The target was a thioredoxin-like fold domain-containing protein from Flavobacteriaceae.

Target sequence: MLLDFTGWACVNCRKMEENVWSQPDVFLLLNEDFVIISLYIDDRNELPDEMQFNFQYPNGRIKTIKTIGEKWATFQSLNFSSASQPYYVLLSADGTLLNSPVQYTDTDTYKSWLQSGLKKFKENKISSQGYAF

Starting minibinder sequence: MTYEEFIERARRILGRESDEVAFFINNLLFMVQSGEPDDLFLEVFFKYAARLSKEELEEVERIAVEYMRENGYSEEQIRRLRRLFSEAIAAK

Here is the predicted structure of the unmutated complex.
Amino acid sequence: MLLDFTGWACVNCRKMEENVWSQPDVFLLLNEDFVIISLYIDDRNELPDEMQFNFQYPNGRIKTIKTIGEKWATFQSLNFSSASQPYYVLLSADGTLLNSPVQYTDTDTYKSWLQSGLKKFKENKISSQGYAF
Amino acid sequence: MTYEEFIERARRILGRESDEVAFFINNLLFMVQSGEPDDLFLEVFFKYAARLSKEELEEVERIAVEYMRENGYSEEQIRRLRRLFSEAIAAK
Repeated sequence: MLLDFTGWACVNCRKMEENVWSQPDVFLLLNEDFVIISLYIDDRNELPDEMQFNFQYPNGRIKTIKTIGEKWATFQSLNFSSASQPYYVLLSADGTLLNSPVQYTDTDTYKSWLQSGLKKFKENKISSQGYAF
Repeated sequence: MTYEEFIERARRILGRESDEVAFFINNLLFMVQSGEPDDLFLEVFFKYAARLSKEELEEVERIAVEYMRENGYSEEQIRRLRRLFSEAIAAK
């Protein structure tokens, strides 16, 4: 799956969608080989009161999470030490990181990044099937 | 125990890479604190748990509960964790 840390007010996120994701080769890869999960880290809509919570970081620091955006931004910072938009993560369904995360970039770099992630996914799938080498 | 100790003990139980184990644990702790787990977190948890044995799941659950009690997590949050592991074990 592709985690797309994005934002409603994110100009560079729209530029990636319009100029990179739209390119035929990239579009085909995304449409056929990936599940895209868009996580809007700038969403200011409040969570219902019963869904707002105090999040405790591993270091003991506590952050009150009141909005949808704060929830996903906290998830991004916790796992990737990043607050950037756009921020792209290739993840297998079972939690394996398939490539180093990337930010705003060009079509050739993004395509190569997707292809490298797919290669690692296929190699891991062969390994998990128990093939002896 | 500290967070770092928890991750190291979990890594030894699971026999997997530290970054992979940390991602699993971080998302588990995020889920139990949020109150309502998102479908993304649930999918990642159960797909990863399916790769683990019943014995591995039981051991990781035990040390996770120990960590949570020592680090000020609520009994409700601990019950959420236990429900997730119970479902994963039942699927075995």

None of these binders was made or tested, so every structure and binding effect described here is a prediction.

The Y3M mutant was predicted to bind more weakly than the starting design. Y3, in the binder's first helix, rested against target P58, and methionine kept that contact. Aromatic rings stack well on proline, so a flexible chain may have been a poorer partner. The starting sequence remained the working design.

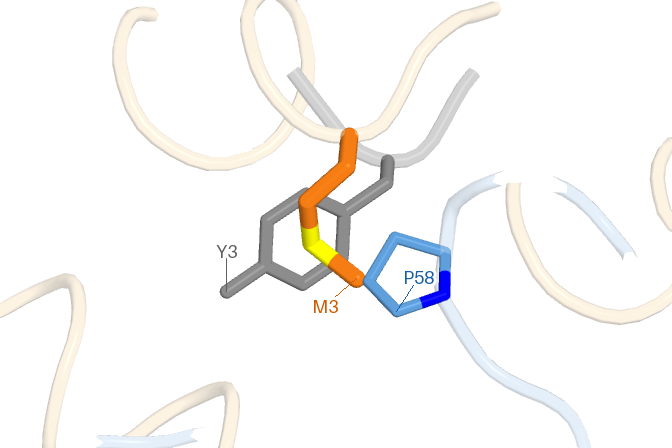
Y3M beside target P58, with the old side chain in gray, the new one in orange and the target in blue. Only one of the repeated predictions is pictured each time, with dashes for its possible hydrogen bonds; the text follows the consensus of the predictions, so the two can differ.

The F30V mutant looked like a step backward in the modelling. From the second helix, F30 reached target F53, F55, K71, T74 and F75, whereas valine reached only F55. Binder Q33 also stopped nestling against target Q56. Valine is hydrophobic but short, and it probably left this broad, aromatic-rich patch underfilled. F30 stayed.

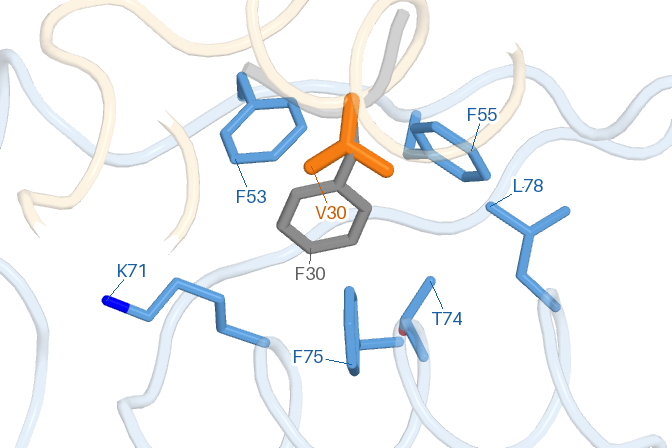
F30V with target F53, F55, K71, T74, F75 and L78.

When Y3S was made, predicted binding went down. Serine still touched target P58, but binder F30 lost its contact with target F53. Like methionine, serine has no flat face to lay against proline, which suggested that the quality of this contact mattered. Tyrosine was retained.

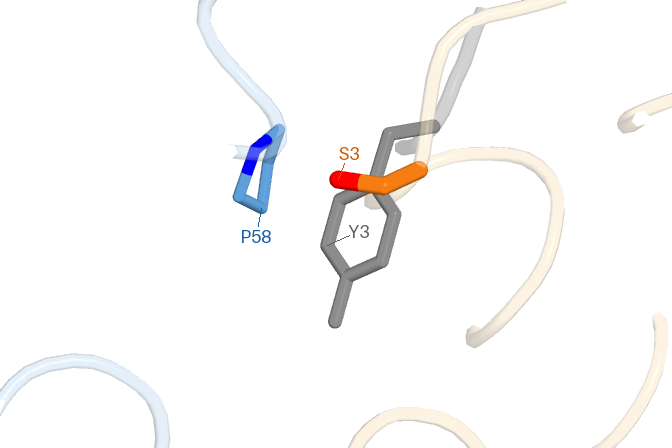
Y3S next to target P58.

For L40F with V44Y, the computed call was better. Both positions lay in the third helix. L40 had leaned on target M1, while phenylalanine met target W72 and F75 instead. V44 had only grazed target M1, A93 and G95, whereas tyrosine settled against G95. Larger rings plausibly filled spare room, one joining an aromatic cluster and the other covering backbone that glycine leaves exposed. Their separate contributions were unknown, and both entered the working design.

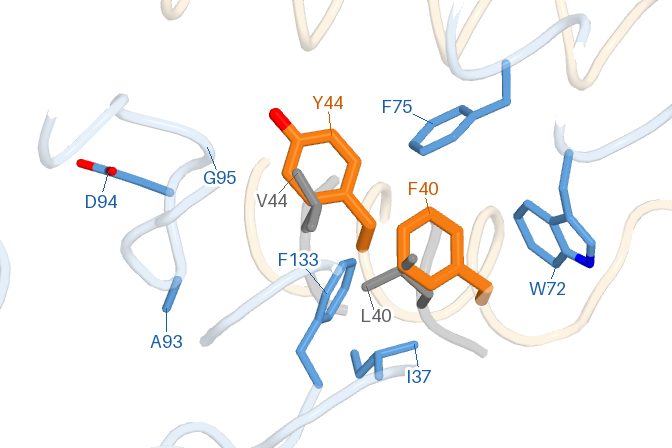
L40F and V44Y among target I37, W72, F75, A93, D94, G95 and F133.

Under the E36F replacement, interaction with the target was predicted to be favoured. E36, in the loop after the second helix, made only glancing contact with target E50 and M51 in the working design. Phenylalanine lay against both. It removed a negative charge near an acidic residue and offered methionine a nonpolar surface, either of which could have helped. F36 was carried forward.

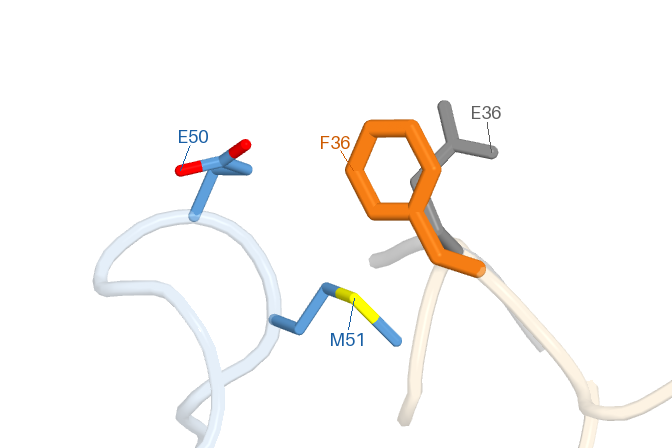
E36F alongside target E50 and M51.

The predicted effect of D19Y with D38S, judged against the working design, was a reduction in binding. In the second helix, tyrosine turned a faint brush with target L97 into a proper contact. In the loop, however, D38 had formed a salt bridge with target K71 and rested against W72, and serine scarcely reached either. Losing the charge pair was a likely cost, although neither replacement was tried alone. Both were dropped.

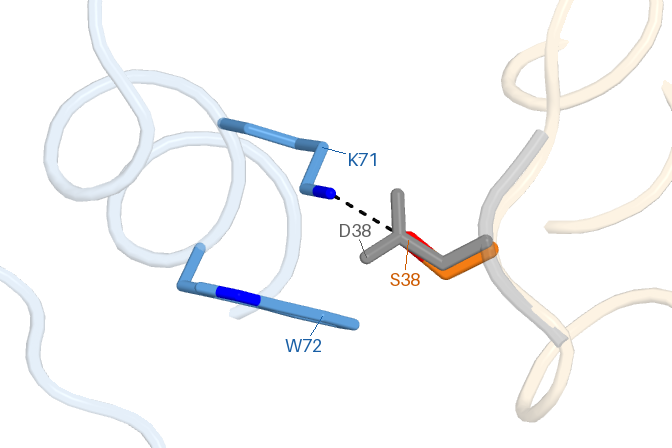
D38S with target K71 and W72.

The F30D mutant was predicted to bind far more weakly than the working design. F30 had been seated among target F55, I65, K71, T74 and L78, and with aspartate the binder could not be placed reliably at all. Burying a small charged group in a mostly nonpolar site is costly, and the nearby target K71 apparently offered little compensation. Phenylalanine was kept.

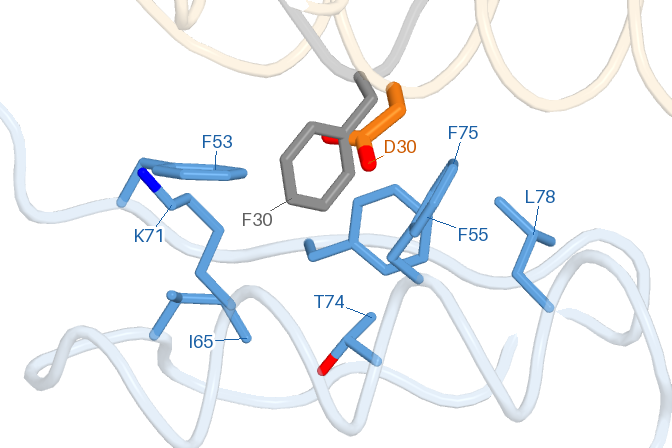
F30D amid target F53, F55, I65, K71, T74, F75 and L78.

The F23L mutant looked like a loss in predicted affinity. F23, in the second helix, spanned target F75, N79, L91 and G95, but leucine held only N79 and L91. Binder N27 also lost its contact with target F75 and its hydrogen bond to N79. Leucine preserved the greasy character but seemingly lacked the breadth to span the site and support the neighbouring polar contact. The working design kept F23.

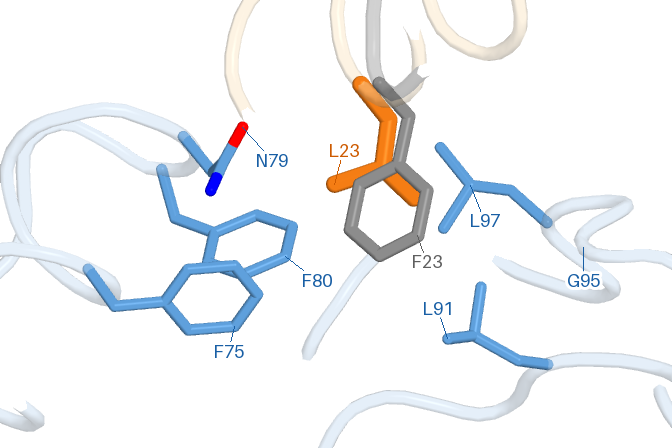
F23L with target F75, N79, F80, L91, G95 and L97.

When F30A and Q33R were made together, predicted binding fell sharply. F30 had filled its hydrophobic site, while Q33, a helical turn away, had lain against target F53, F55 and Q56 and hydrogen-bonded to the Q56 backbone. The mutant had no dependable bound arrangement, so its new contacts could not be read. Disturbing neighbouring anchors at once was a plausible cause, but the blame could not be divided. Neither replacement was adopted.

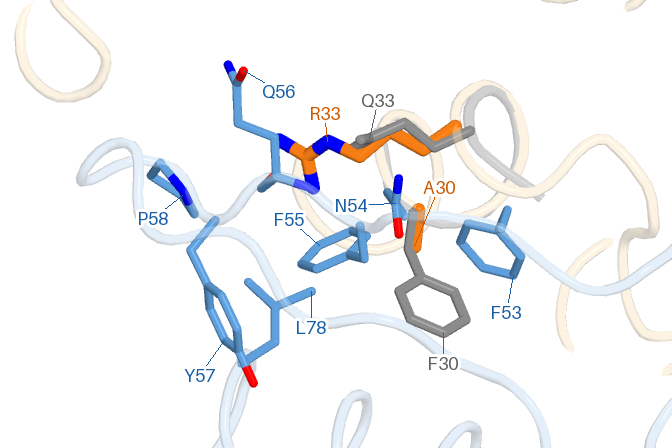
F30A and Q33R, laid onto the earlier design's pose, near target F53, F55, Q56, Y57, P58 and L78.

For F36K, the prediction came out better. Lysine lay against target E50 and M51, just as phenylalanine had, so the contacts alone did not explain the gain. Its long carbon chain could have preserved the packing while its positive tip suited the acidic surroundings, though no salt bridge appeared. That reading fitted the progression at this position from negative to neutral to positive. K36 joined the working design.

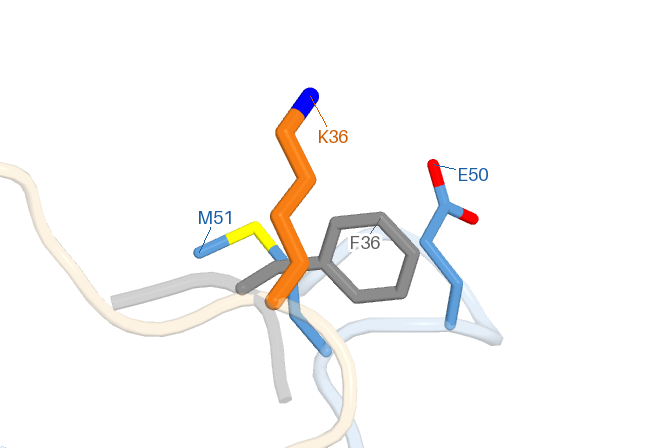
F36K beside target E50 and M51.

With G35R and Y44F, the modelled interaction was more favourable. G35, in the loop, had hardly met target E50. Arginine rested against it, formed a salt bridge with target D49 and hydrogen-bonded to the D49 backbone. In the third helix, Y44 had been hydrogen-bonded to the backbone of target D94, and phenylalanine gave up that bond while lying against D94 and G95. A further positive charge facing the acidic patch was an appealing explanation, but the ring's fit might also have contributed. Both were carried forward.

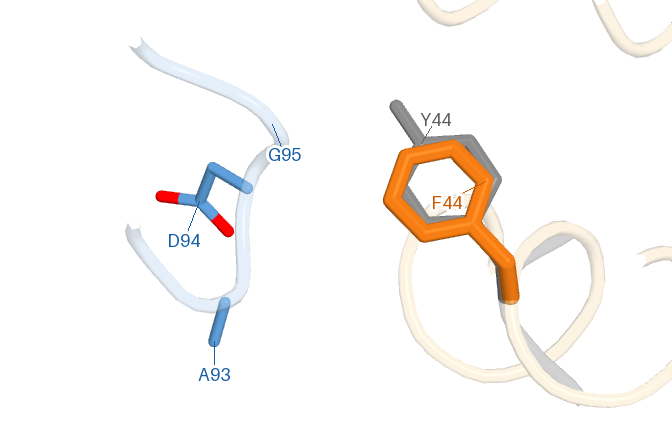
Y44F with target A93, D94 and G95.

The computed effect of Y3R with Q33M, relative to the working design, was a large reduction in binding. Arginine left target P58 and only skimmed L78. Methionine kept target F53 but lost F55 and Q56, including the backbone hydrogen bond, which its side chain cannot make. Elsewhere, binder F30 traded target I65 for F75, and binder R35 lost its bonds to target D49. New contacts from binder S34 to target M51 and between the backbones of R35 and target E50 suggested that the binder had shifted. The pair was discarded.

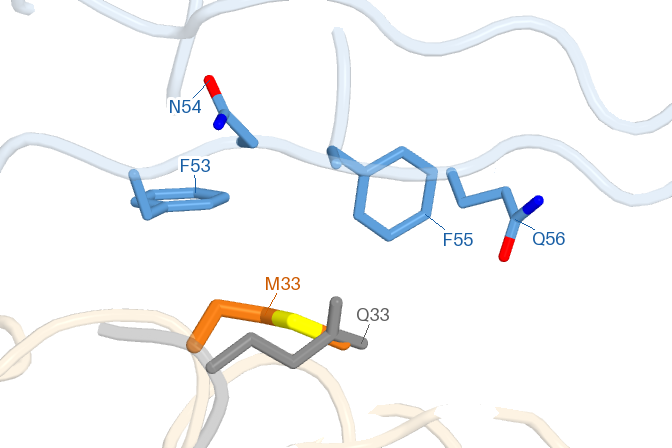
Q33M against target F53, N54, F55 and Q56.

The Q33R mutant was expected to bind more weakly than the working design. Arginine still covered target F53 and F55, but lost Q56 and its backbone hydrogen bond. Binder Y3 left target P58, F30 again exchanged target I65 for F75, and the loop gained contacts with target E50 and M51 while R35 lost its hydrogen bond to the D49 backbone. Glutamine's length and amide probably suited the target strand, where a longer hydrogen-bond donor did not. Q33 stayed.

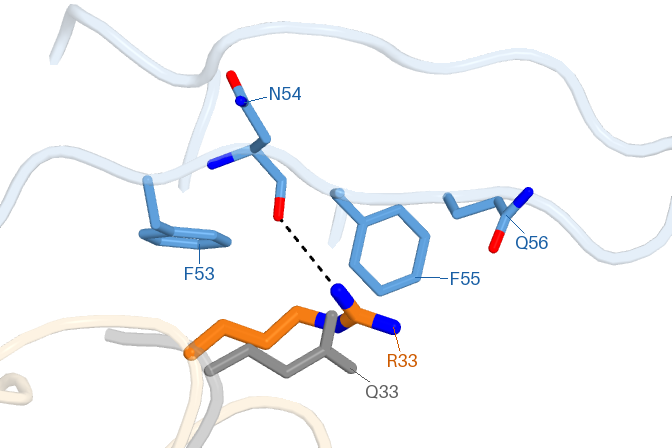
Q33R against target F53, N54, F55 and Q56.

The mutant combining F30A and Q33P looked like a big step backward in the predictions. Alanine retained only target F55 from the extensive F30 site, and proline touched only target F53, with no bond to Q56. Proline may also have distorted the end of the second helix. Binder S34 and R35 gained hydrogen bonds to the target backbone around E50 and M51, but these evidently did not make up the loss. Neither replacement was kept.

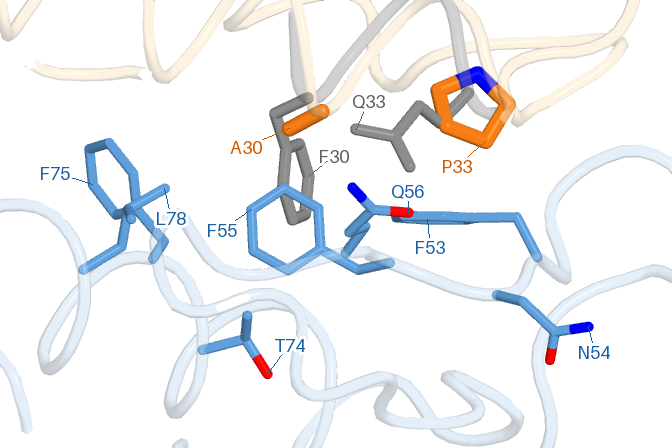
F30A and Q33P with target F53, F55, Q56, T74, F75 and L78.

When L29I and F30Y were made, predicted binding stayed about where it was. L29, in the second helix, had just brushed target F55, and isoleucine made no lasting contact. Tyrosine kept the contacts of F30 with target F53, F55, I65, T74 and L78, and hydrogen-bonded to the backbone of target K71. Binder Y73 also met target Q56. The site seemed to tolerate another aromatic ring, although the pair brought no net gain and the working design was unchanged.

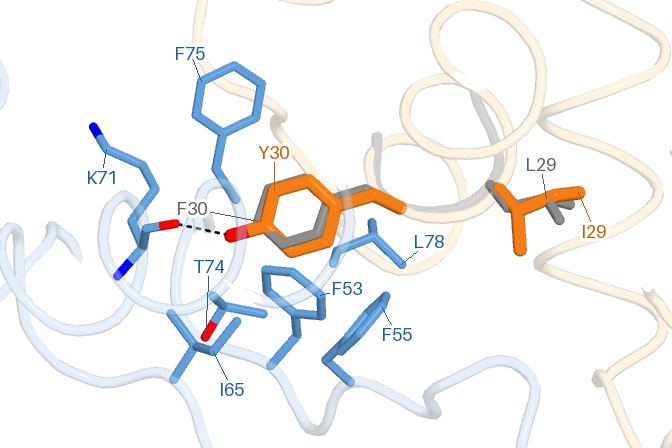
L29I and F30Y with target F53, F55, I65, K71, T74, F75 and L78.

For Y67W, the computed call was no real difference. Y67, in the fourth helix, lay at the fringe of target P58, and the larger tryptophan made firmer contact. Binder Y73 gained target Q56, but binder R35 lost its salt bridge with target D49. These changes may have cancelled out, so Y67 was retained.

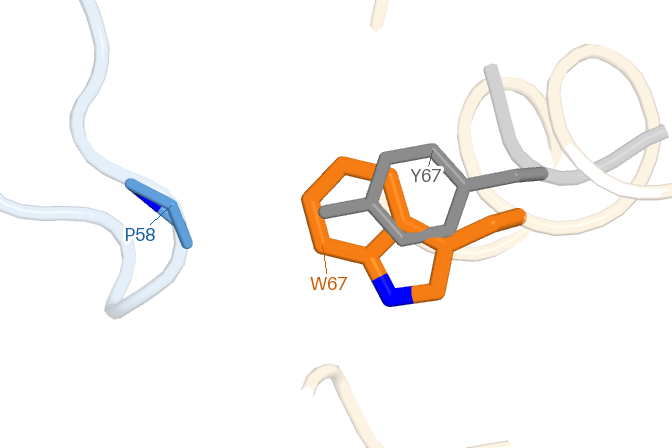
Y67W near target P58.

Under F23I with N27S, interaction with the target was predicted to be disfavoured. Isoleucine kept target F80 and picked up L97, but lost F75, N79, L91 and G95. Serine, a turn along the second helix, fell short of target F75 and of the hydrogen bond that N27 had made to N79. Binder E20 gained contact with target G95 and T96 but lost its hydrogen bond to T96, and binder F44 left target D94. As with F23L, smaller side chains seemed to cover this patch poorly, though the separate effects were unresolved. Both were set aside.

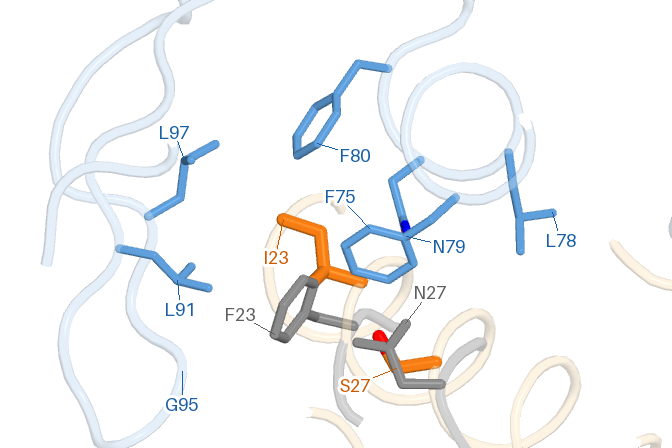
F23I and N27S with target F75, L78, N79, F80, L91, G95 and L97.

The best design overall carried G35R, E36K, L40F and V44F. It was predicted to bind far better than the starting design, and its interface was modelled with confidence.

Final sequence: MTYEEFIERARRILGRESDEVAFFINNLLFMVQSRKPDDFFLEFFFKYAARLSKEELEEVERIAVEYMRENGYSEEQIRRLRRLFSEAIAAK

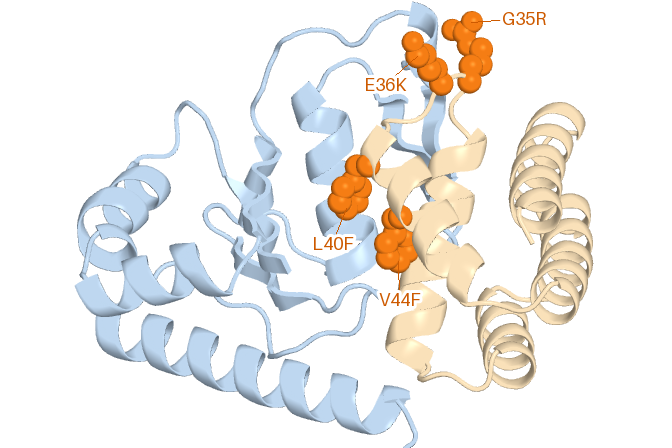
The final complex, with the target in pale blue, the binder in pale orange and the side chains that differ from the start as orange spheres.

The predictions favoured a binder built around aromatic side chains. Position 30 needed a large ring for the site formed by target F53, F55, I65, K71, T74 and L78, and F23 suited the patch around target F75, N79, F80 and L91. Binder F40 and F41 met target W72 and F75, F44 covered target D94 and G95, and Y3 lay against target P58.

Around this core, the models preferred well-matched polar groups: binder Q33 bonded to the backbone of target Q56, N27 to target N79, and D38 paired with target K71. Positive residues at 35 and 36 suited target D49 and E50. Binder R51 also paired with target D94, although that position was never varied.

The predictions argued against shrinking the rings at 3, 23 or 30, placing an acid at 30 or 36, or giving up the glutamine at 33. Extra contacts at the rim brought no predicted gain when established ones were lost along the way.